Target, a DUF721 domain-containing protein from Bacteroidota: MRRQKAVLLGDLFGEFLKSEGLEQGIKRMEVFEAWDTTVGVRITELTSEKFFKDGRLYCKISSSVARTQLFTQRLEIIKKINDIMGSKIVKEIIFK

Starting nanobody: EVQLVESGGGVVQPGGSLRLSCAASGFTFSKYQMSWVRQAPGKGPEWVSSISQDGGLTLYADSVKGRFTISRDNSKNTLYLQMNSLRPEDTALYYCARDPPPSEYRGSGDFYDHSSQGTLVTVSS

Folding the sequences together gives this model.
Amino acid sequence: MRRQKAVLLGDLFGEFLKSEGLEQGIKRMEVFEAWDTTVGVRITELTSEKFFKDGRLYCKISSSVARTQLFTQRLEIIKKINDIMGSKIVKEIIFK
Amino acid sequence: EVQLVESGGGVVQPGGSLRLSCAASGFTFSKYQMSWVRQAPGKGPEWVSSISQDGGLTLYADSVKGRFTISRDNSKNTLYLQMNSLRPEDTALYYCARDPPPSEYRGSGDFYDHSSQGTLVTVSS
Repeated sequence: MRRQKAVLLGDLFGEFLKSEGLEQGIKRMEVFEAWDTTVGVRITELTSEKFFKDGRLYCKISSSVARTQLFTQRLEIIKKINDIMGSKIVKEIIFK
Repeated sequence: EVQLVESGGGVVQPGGSLRLSCAASGFTFSKYQMSWVRQAPGKGPEWVSSISQDGGLTLYADSVKGRFTISRDNSKNTLYLQMNSLRPEDTALYYCARDPPPSEYRGSGDFYDHSSQGTLVTVSS
């Protein structure tokens, strides 16, 4: 009884820490999937790194021609990503 | 069954214009991103342009940016390529293609799951 209770308390604390990190990770992954869906397979192959923090989506685009075109259309991309996410999670996109 | 049928090719002088059309059937056209691809004699396929499902996002190869315009009419299930200021190096077989969803793409370099037969564009004096 006491060991089950202590194990449950330790399990709840560990699962709280995991669920906070996992939930943030799941939301980040959902933003990355919305990027892929929005820009399509061709640009997804050119996007070498993605990072998301504080409403800013950072994308490293290996082609300067593609990067320039995506920058010009960034407001449309933001709108499409947020439509997929169901809320205004992405505030701006930073191209590298 | 998926069908893509293109038209509008022909012979034109340098500086001229052509408009290609691609009629789609056998799938829900508005749910797919679409592309134009060209293949010059003796060369591999070269991506030309792509357009999002609703037409709001467009992308062009550096070689055609500013001269070519991709568009679509989802009510007519038709994809278009307006080609202006044509050059001899634009001579190629042009075909339209349907892009796979990213979730179905396996990273093999096969960016298209279906394509048309192609229409020849010849730019020559």

The site is mostly helical, with one stretch running from target D36 to E45 and another from V65 to K80. The nanobody's CDR3 lies against the first, and CDR2 mainly against the second. Numbering is sequential along each chain and follows no antibody scheme. All structures and binding effects here are computed, not measured, and may be mistaken.

## Trial 1

Is the starting binder improved by S50→V, L59→N and Y105→R?

Result: It appears not; predicted binding is far worse. The variant has no reliable pose. Originally, binder L59 rests against target I43 and L70, so a polar asparagine may suit that greasy patch poorly. The starting design remains the incumbent.

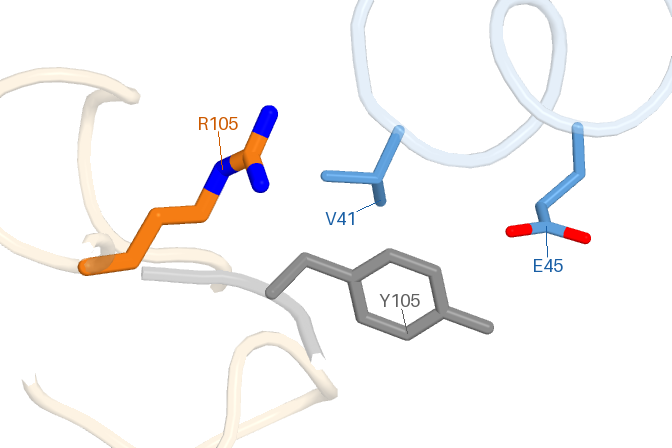
Y105→R laid onto the earlier pose, with the old side chain gray, the new one orange, and target V41 and E45 blue. Here and below, any dashes link polar atoms that lie close in one sampled model; the discussion ignores those that don't recur across predictions.

## Trial 2

Suppose we drop S103→G with Y105→R. Would we miss a better binder?

Result: No, predicted binding is about the same, and the incumbent stays. Binder position 103 makes no lasting contact either way, while R105 gives up tyrosine's packing against target V41 and E45. That packing seems dispensable, which points to the other two substitutions in trial 1.

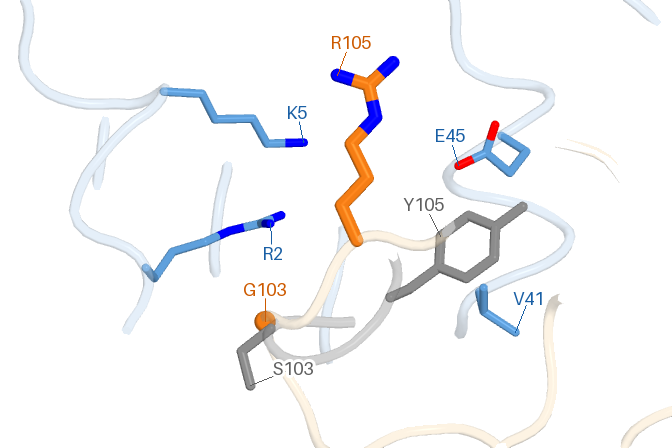
Y105→R and S103→G, with target V41 and E45.

## Trial 3

Do Q33→Y and F111→Y cost us any binding?

Result: No, predicted binding improves, and this becomes the incumbent. In CDR1, Y33 keeps glutamine's hydrogen bond to the target's T38 backbone, adds one to the V39 backbone, and lies against V39 and G40. A flat ring plausibly suits the surface that glycine leaves open. Binder Y111 keeps phenylalanine's contacts and L57 gains target E76 and K80, though neither substitution is tested alone.

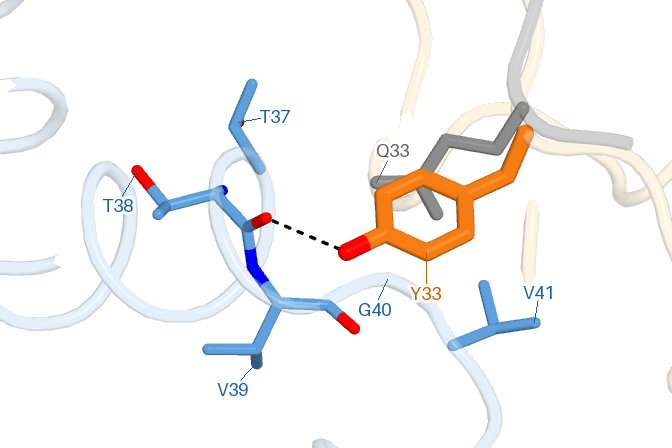
Q33→Y, with target T37 through V41.

## Trial 4

How would binding shift with P102→Y and Y105→L?

Result: It would likely weaken, so neither is kept. Binder position 102 retains target D36 but loses V41, while position 105 retains V41 but loses E45. CDR3 seems to fit less closely, despite a new hydrogen bond from binder Y111 to target E45.

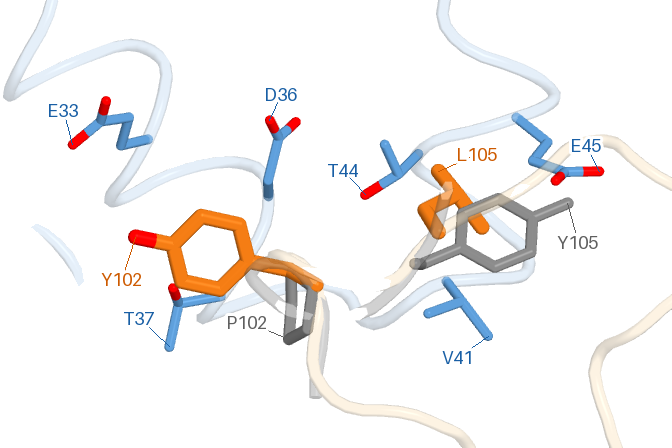
P102→Y and Y105→L, with target D36, V41 and E45.

## Trial 5

Is the incumbent improved by G56→Y, L59→D and Y105→K?

Result: It appears not; predicted binding falls sharply. No dependable pose emerges. The incumbent's L59 touches target I43 and Q69, and burying a charge beside isoleucine could be costly, although the other substitutions may contribute.

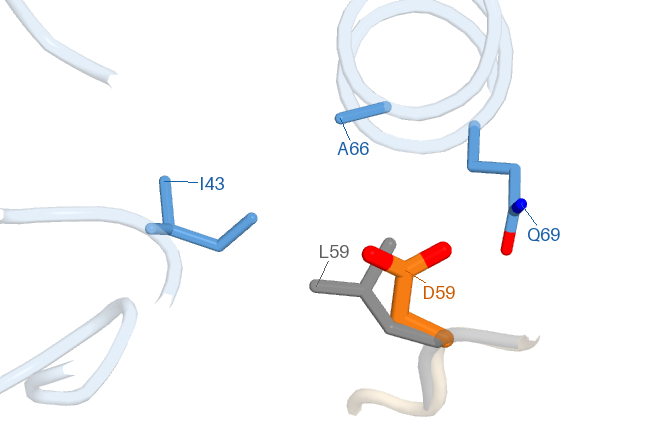
L59→D laid onto the earlier pose, with target I43, A66 and Q69.

## Trial 6

Would passing over Y33→E with Q53→D mean missing a better binder?

Result: No, predicted binding declines steeply. The variant cannot be placed with confidence. Binder Q53 only grazes target T37, so the likelier loss is the Y33 ring and its hydrogen bonds to the target backbone.

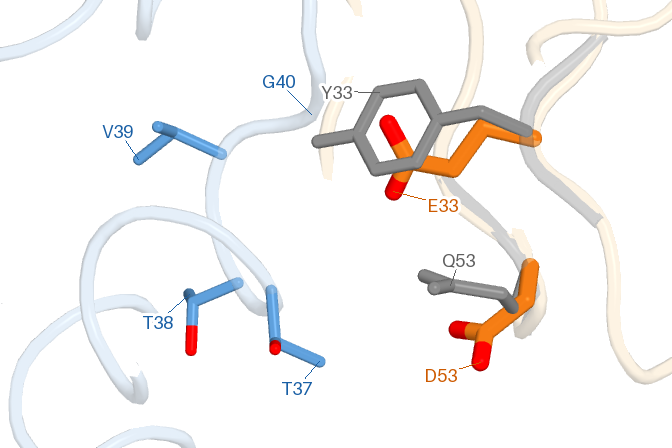
Y33→E and Q53→D laid onto the earlier pose, with target T37 through G40.

## Trial 7

Is there a binding cost to Q53→W and P100→K?

Result: No, the prediction is a gain, and both enter the incumbent. Binder W53 spreads across target T37, T38 and K80, and Y33 now also rests on T38. Tryptophan's broad face suits threonine methyl groups and lysine's hydrocarbon stem. This may outweigh the loosening at binder position 100, where lysine only brushes the target V41 that proline pressed against.

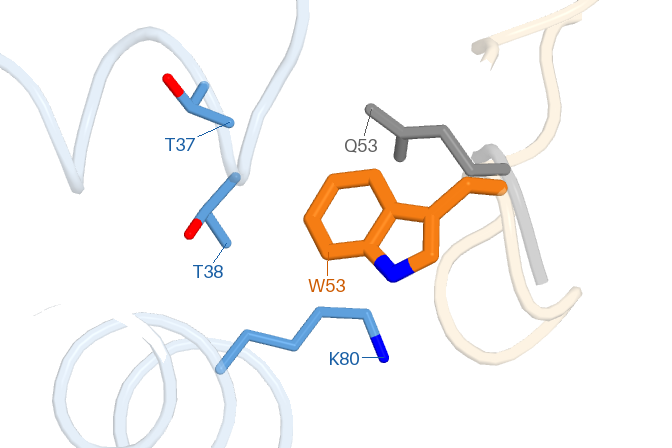
Q53→W, with target T37, T38 and K80.

## Trial 8

What happens to binding if the incumbent takes on G56→K and P101→L?

Result: It probably weakens greatly. Binder G56 only skims target Q73, E76 and K80, as P101 does V41. With no trustworthy new pose, the contacts do not explain the loss; glycine and proline may be shaping their loops.

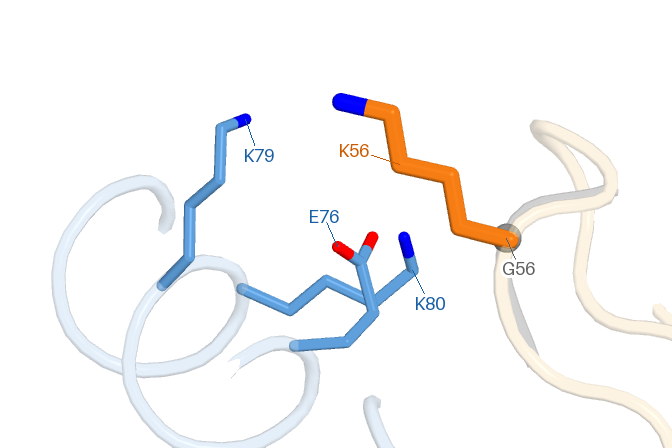
G56→K laid onto the earlier pose, with target E76, K79 and K80.

## Trial 9

Do W53→L, D54→N and G56→A improve the binder?

Result: Apparently not; modelled binding is far worse. Binder L53 holds none of tryptophan's contacts, and neutral N54 loses aspartate's salt bridge to target K80. A56 remains marginal. CDR2 thus gives up two holds on that lysine, a plausible cause.

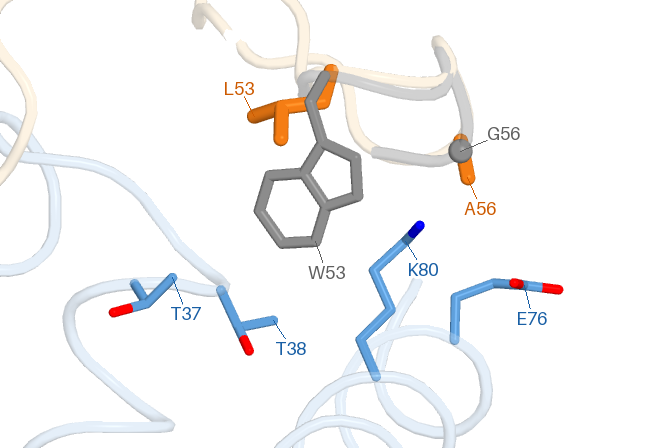
W53→L and G56→A, with target T37, T38, E76 and K80.

## Trial 10

If we set aside Y33→S with T58→S, do we overlook a better binder?

Result: No, predicted binding declines. Binder S58 keeps the hydrogen bond to target Q73, as expected of a backbone interaction. S33 loses all of tyrosine's contacts with target T38, V39 and G40, probably because serine is too short.

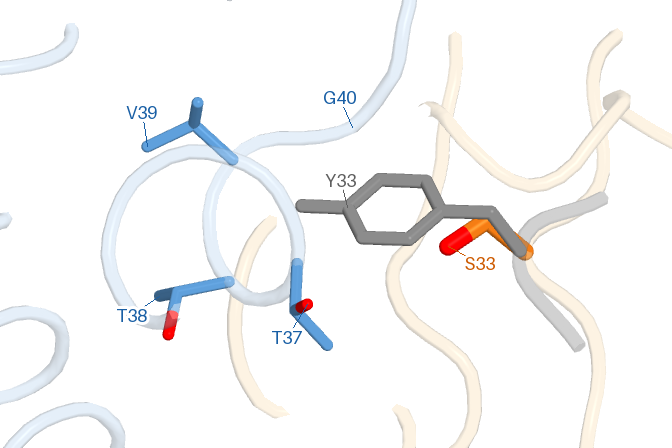
Y33→S, with target T37 through G40.

## Trial 11

Do L57→F and L59→R cost us anything?

Result: Yes, a great deal of predicted binding. No convincing pose is found. The incumbent's L57 nestles among target T38, Q73, E76, I77 and K80, where a rigid ring may not fit. Arginine at binder position 59 would also bring a charge to hydrophobic target I43.

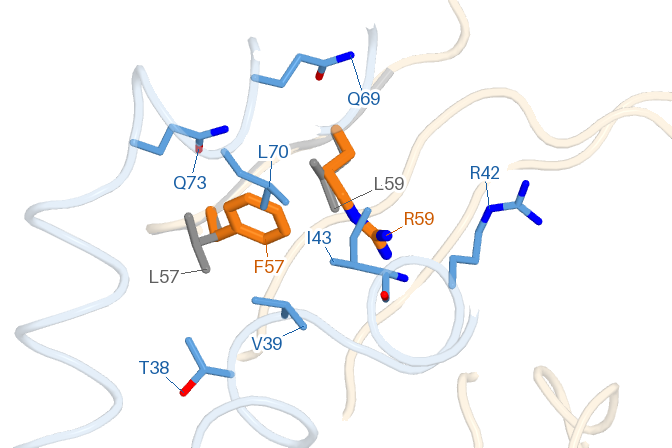
L57→F and L59→R laid onto the earlier pose, with target T38, I43 and Q73.

## Trial 12

How would binding respond to W53→K, G56→Y and P102→T?

Result: It would likely be much weaker. Binder K53 merely grazes target T37, and Y33 loses its packing on T38 and its bond to the V39 backbone. Binder Y56 adds no firm contact, while T102 trades target T37 for G40. Losing tryptophan's surface may unsettle the neighbouring tyrosine too.

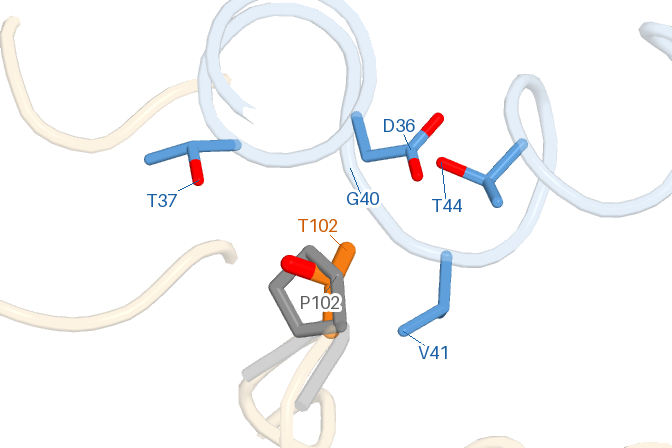
P102→T, with target D36, T37, G40 and V41.

## Trial 13

Is the binder better with S52→Y, K100→M and Y105→N?

Result: It appears not; computed binding worsens greatly. Binder Y52 gains packing on target T38 and K80, but Y33 and W53 both lose hold of T38, suggesting that three rings crowd one spot. Binder M100 and N105 make no lasting contact, whereas Y105 engages target V41 and E45 in the incumbent.

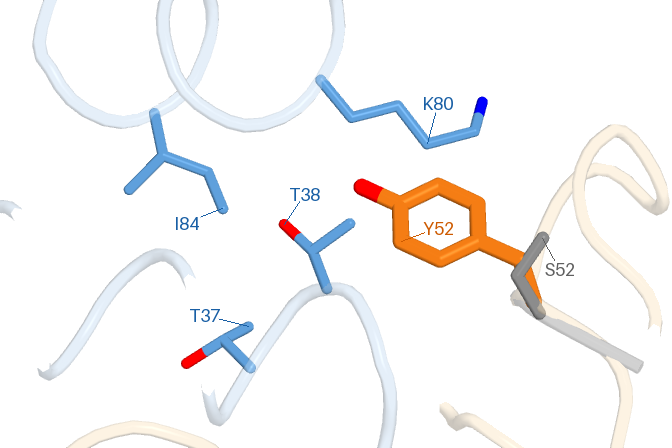
S52→Y, with target T37, T38, K80 and I84.

## Trial 14

Suppose we drop Y105→R, R106→S and S108→R. Would we miss a better binder?

Result: Yes, predicted binding improves, making this the incumbent. Binder R105 still lies against target V41 and replaces tyrosine's hydrogen bond to E45 with a salt bridge. R108 forms a second bridge to that glutamate, which serine hardly reached. Binder position 106 stays out of contact. Charge pairing plausibly helps, but R105 makes no such bridge in trial 2, so its surroundings seem to matter.

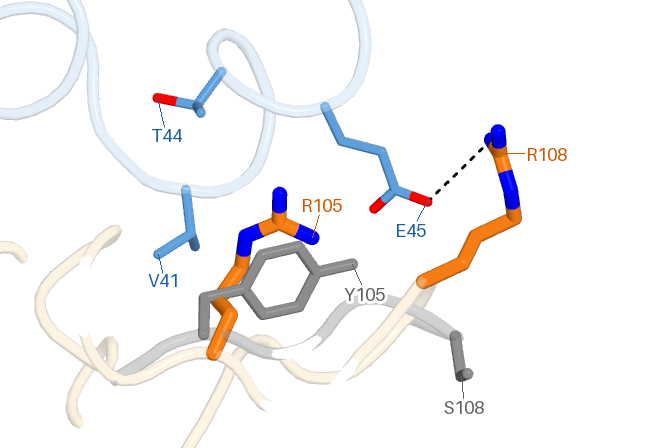
Y105→R and S108→R, with target V41, T44 and E45.

## Trial 15

Do we sacrifice any binding with Y33→L and L57→Y?

Result: Yes, the predicted loss is large. The nanobody adopts a different pose, with L33 on target M29 and Y57 among target M29, F32, E33, D36 and K50. Both leave their former partners, suggesting that the replaced pair helps anchor the incumbent.

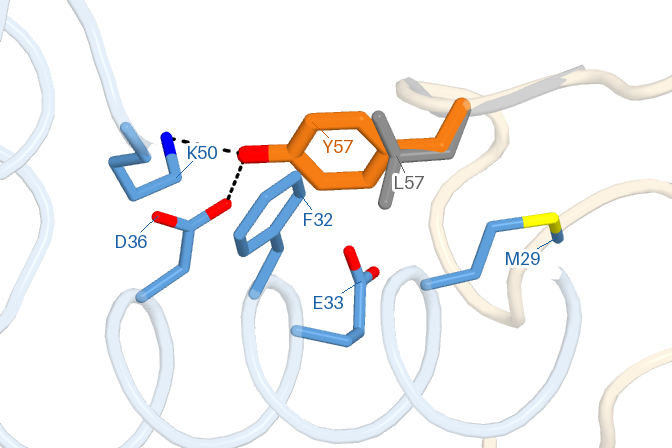
L57→Y, with the earlier binder laid onto the variant's pose beside target M29, F32, E33, D36 and K50.

## Trial 16

How would binding shift with Y33→E, W53→N and D54→P?

Result: It would probably weaken sharply. Binder E33 only skims target V39 through V41, while N53 and P54 scarcely reach target K80. Both aromatic surfaces and a salt bridge disappear together, so their shares cannot be separated.

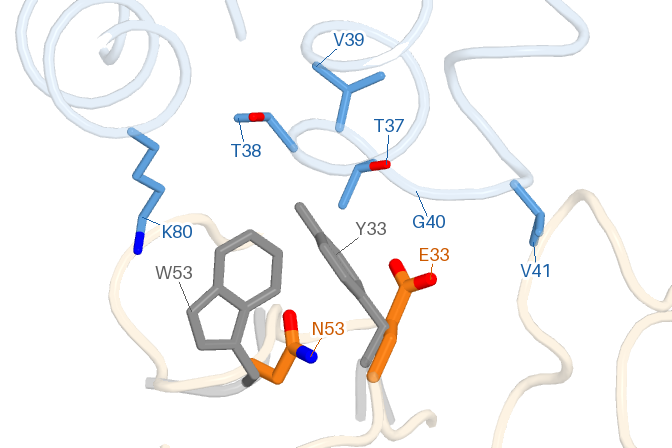
Y33→E and W53→N, with target T37 through V41 and K80.

## Trial 17

Is the incumbent improved by Y33→E and W53→Q?

Result: It appears not; predicted binding is far poorer. There is no reliable pose, even with binder D54 retained. Flexible polar side chains seem unable to replace the two rings covering target T37 through G40.

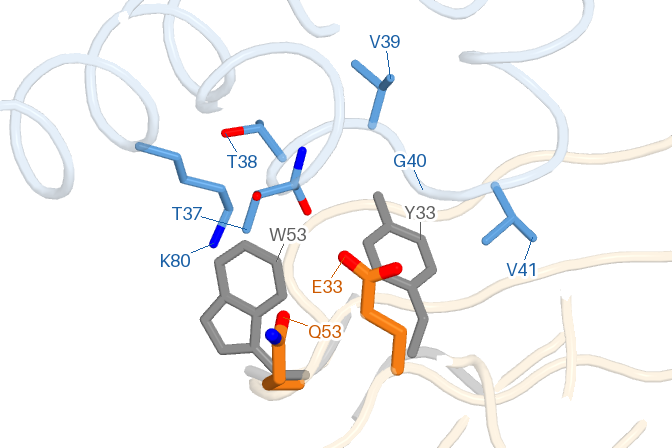
Y33→E and W53→Q, with target T37 through V41 and K80.

## What the target asks of a binder

The best design comes from trial 14: EVQLVESGGGVVQPGGSLRLSCAASGFTFSKYYMSWVRQAPGKGPEWVSSISWDGGLTLYADSVKGRFTISRDNSKNTLYLQMNSLRPEDTALYYCARDKPPSERSGRGDYYDHSSQGTLVTVSS

It carries Q33→Y, Q53→W, P100→K, Y105→R, R106→S, S108→R and F111→Y, and is predicted to bind far better than the start, with a confidently modelled interface.

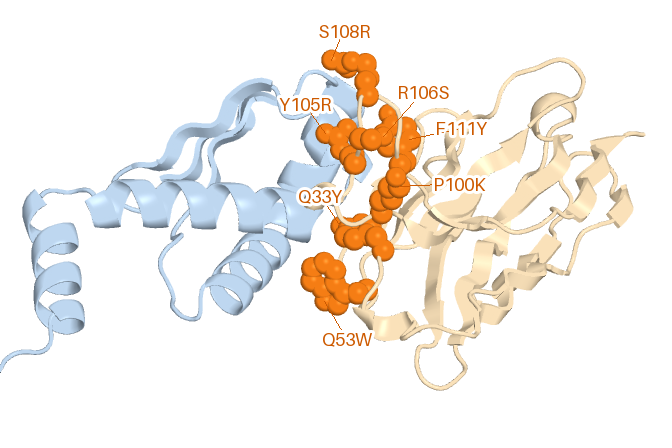
The final complex, with the target pale blue, the binder pale orange, and side chains that differ from the start as orange spheres.

The predictions favor aromatic side chains at binder positions 33 and 53: tyrosine to bond with the target backbone at T38 and V39, and tryptophan to cover T37, T38 and K80. They favor keeping binder D54 opposite target K80, and leucines at 57 and 59 against target I77 and I43. Around target V41 and E45, they favor binder P102, an aromatic at 111, and arginines together at 105 and 108.

They disfavor small or acidic residues at binder position 33, smaller replacements for W53, polar or charged residues at 59, extra rings at 52 or 57, and replacing G56. Because every trial combines substitutions, each of these preferences is an inference, best supported where it recurs, as at binder positions 33, 53 and 59.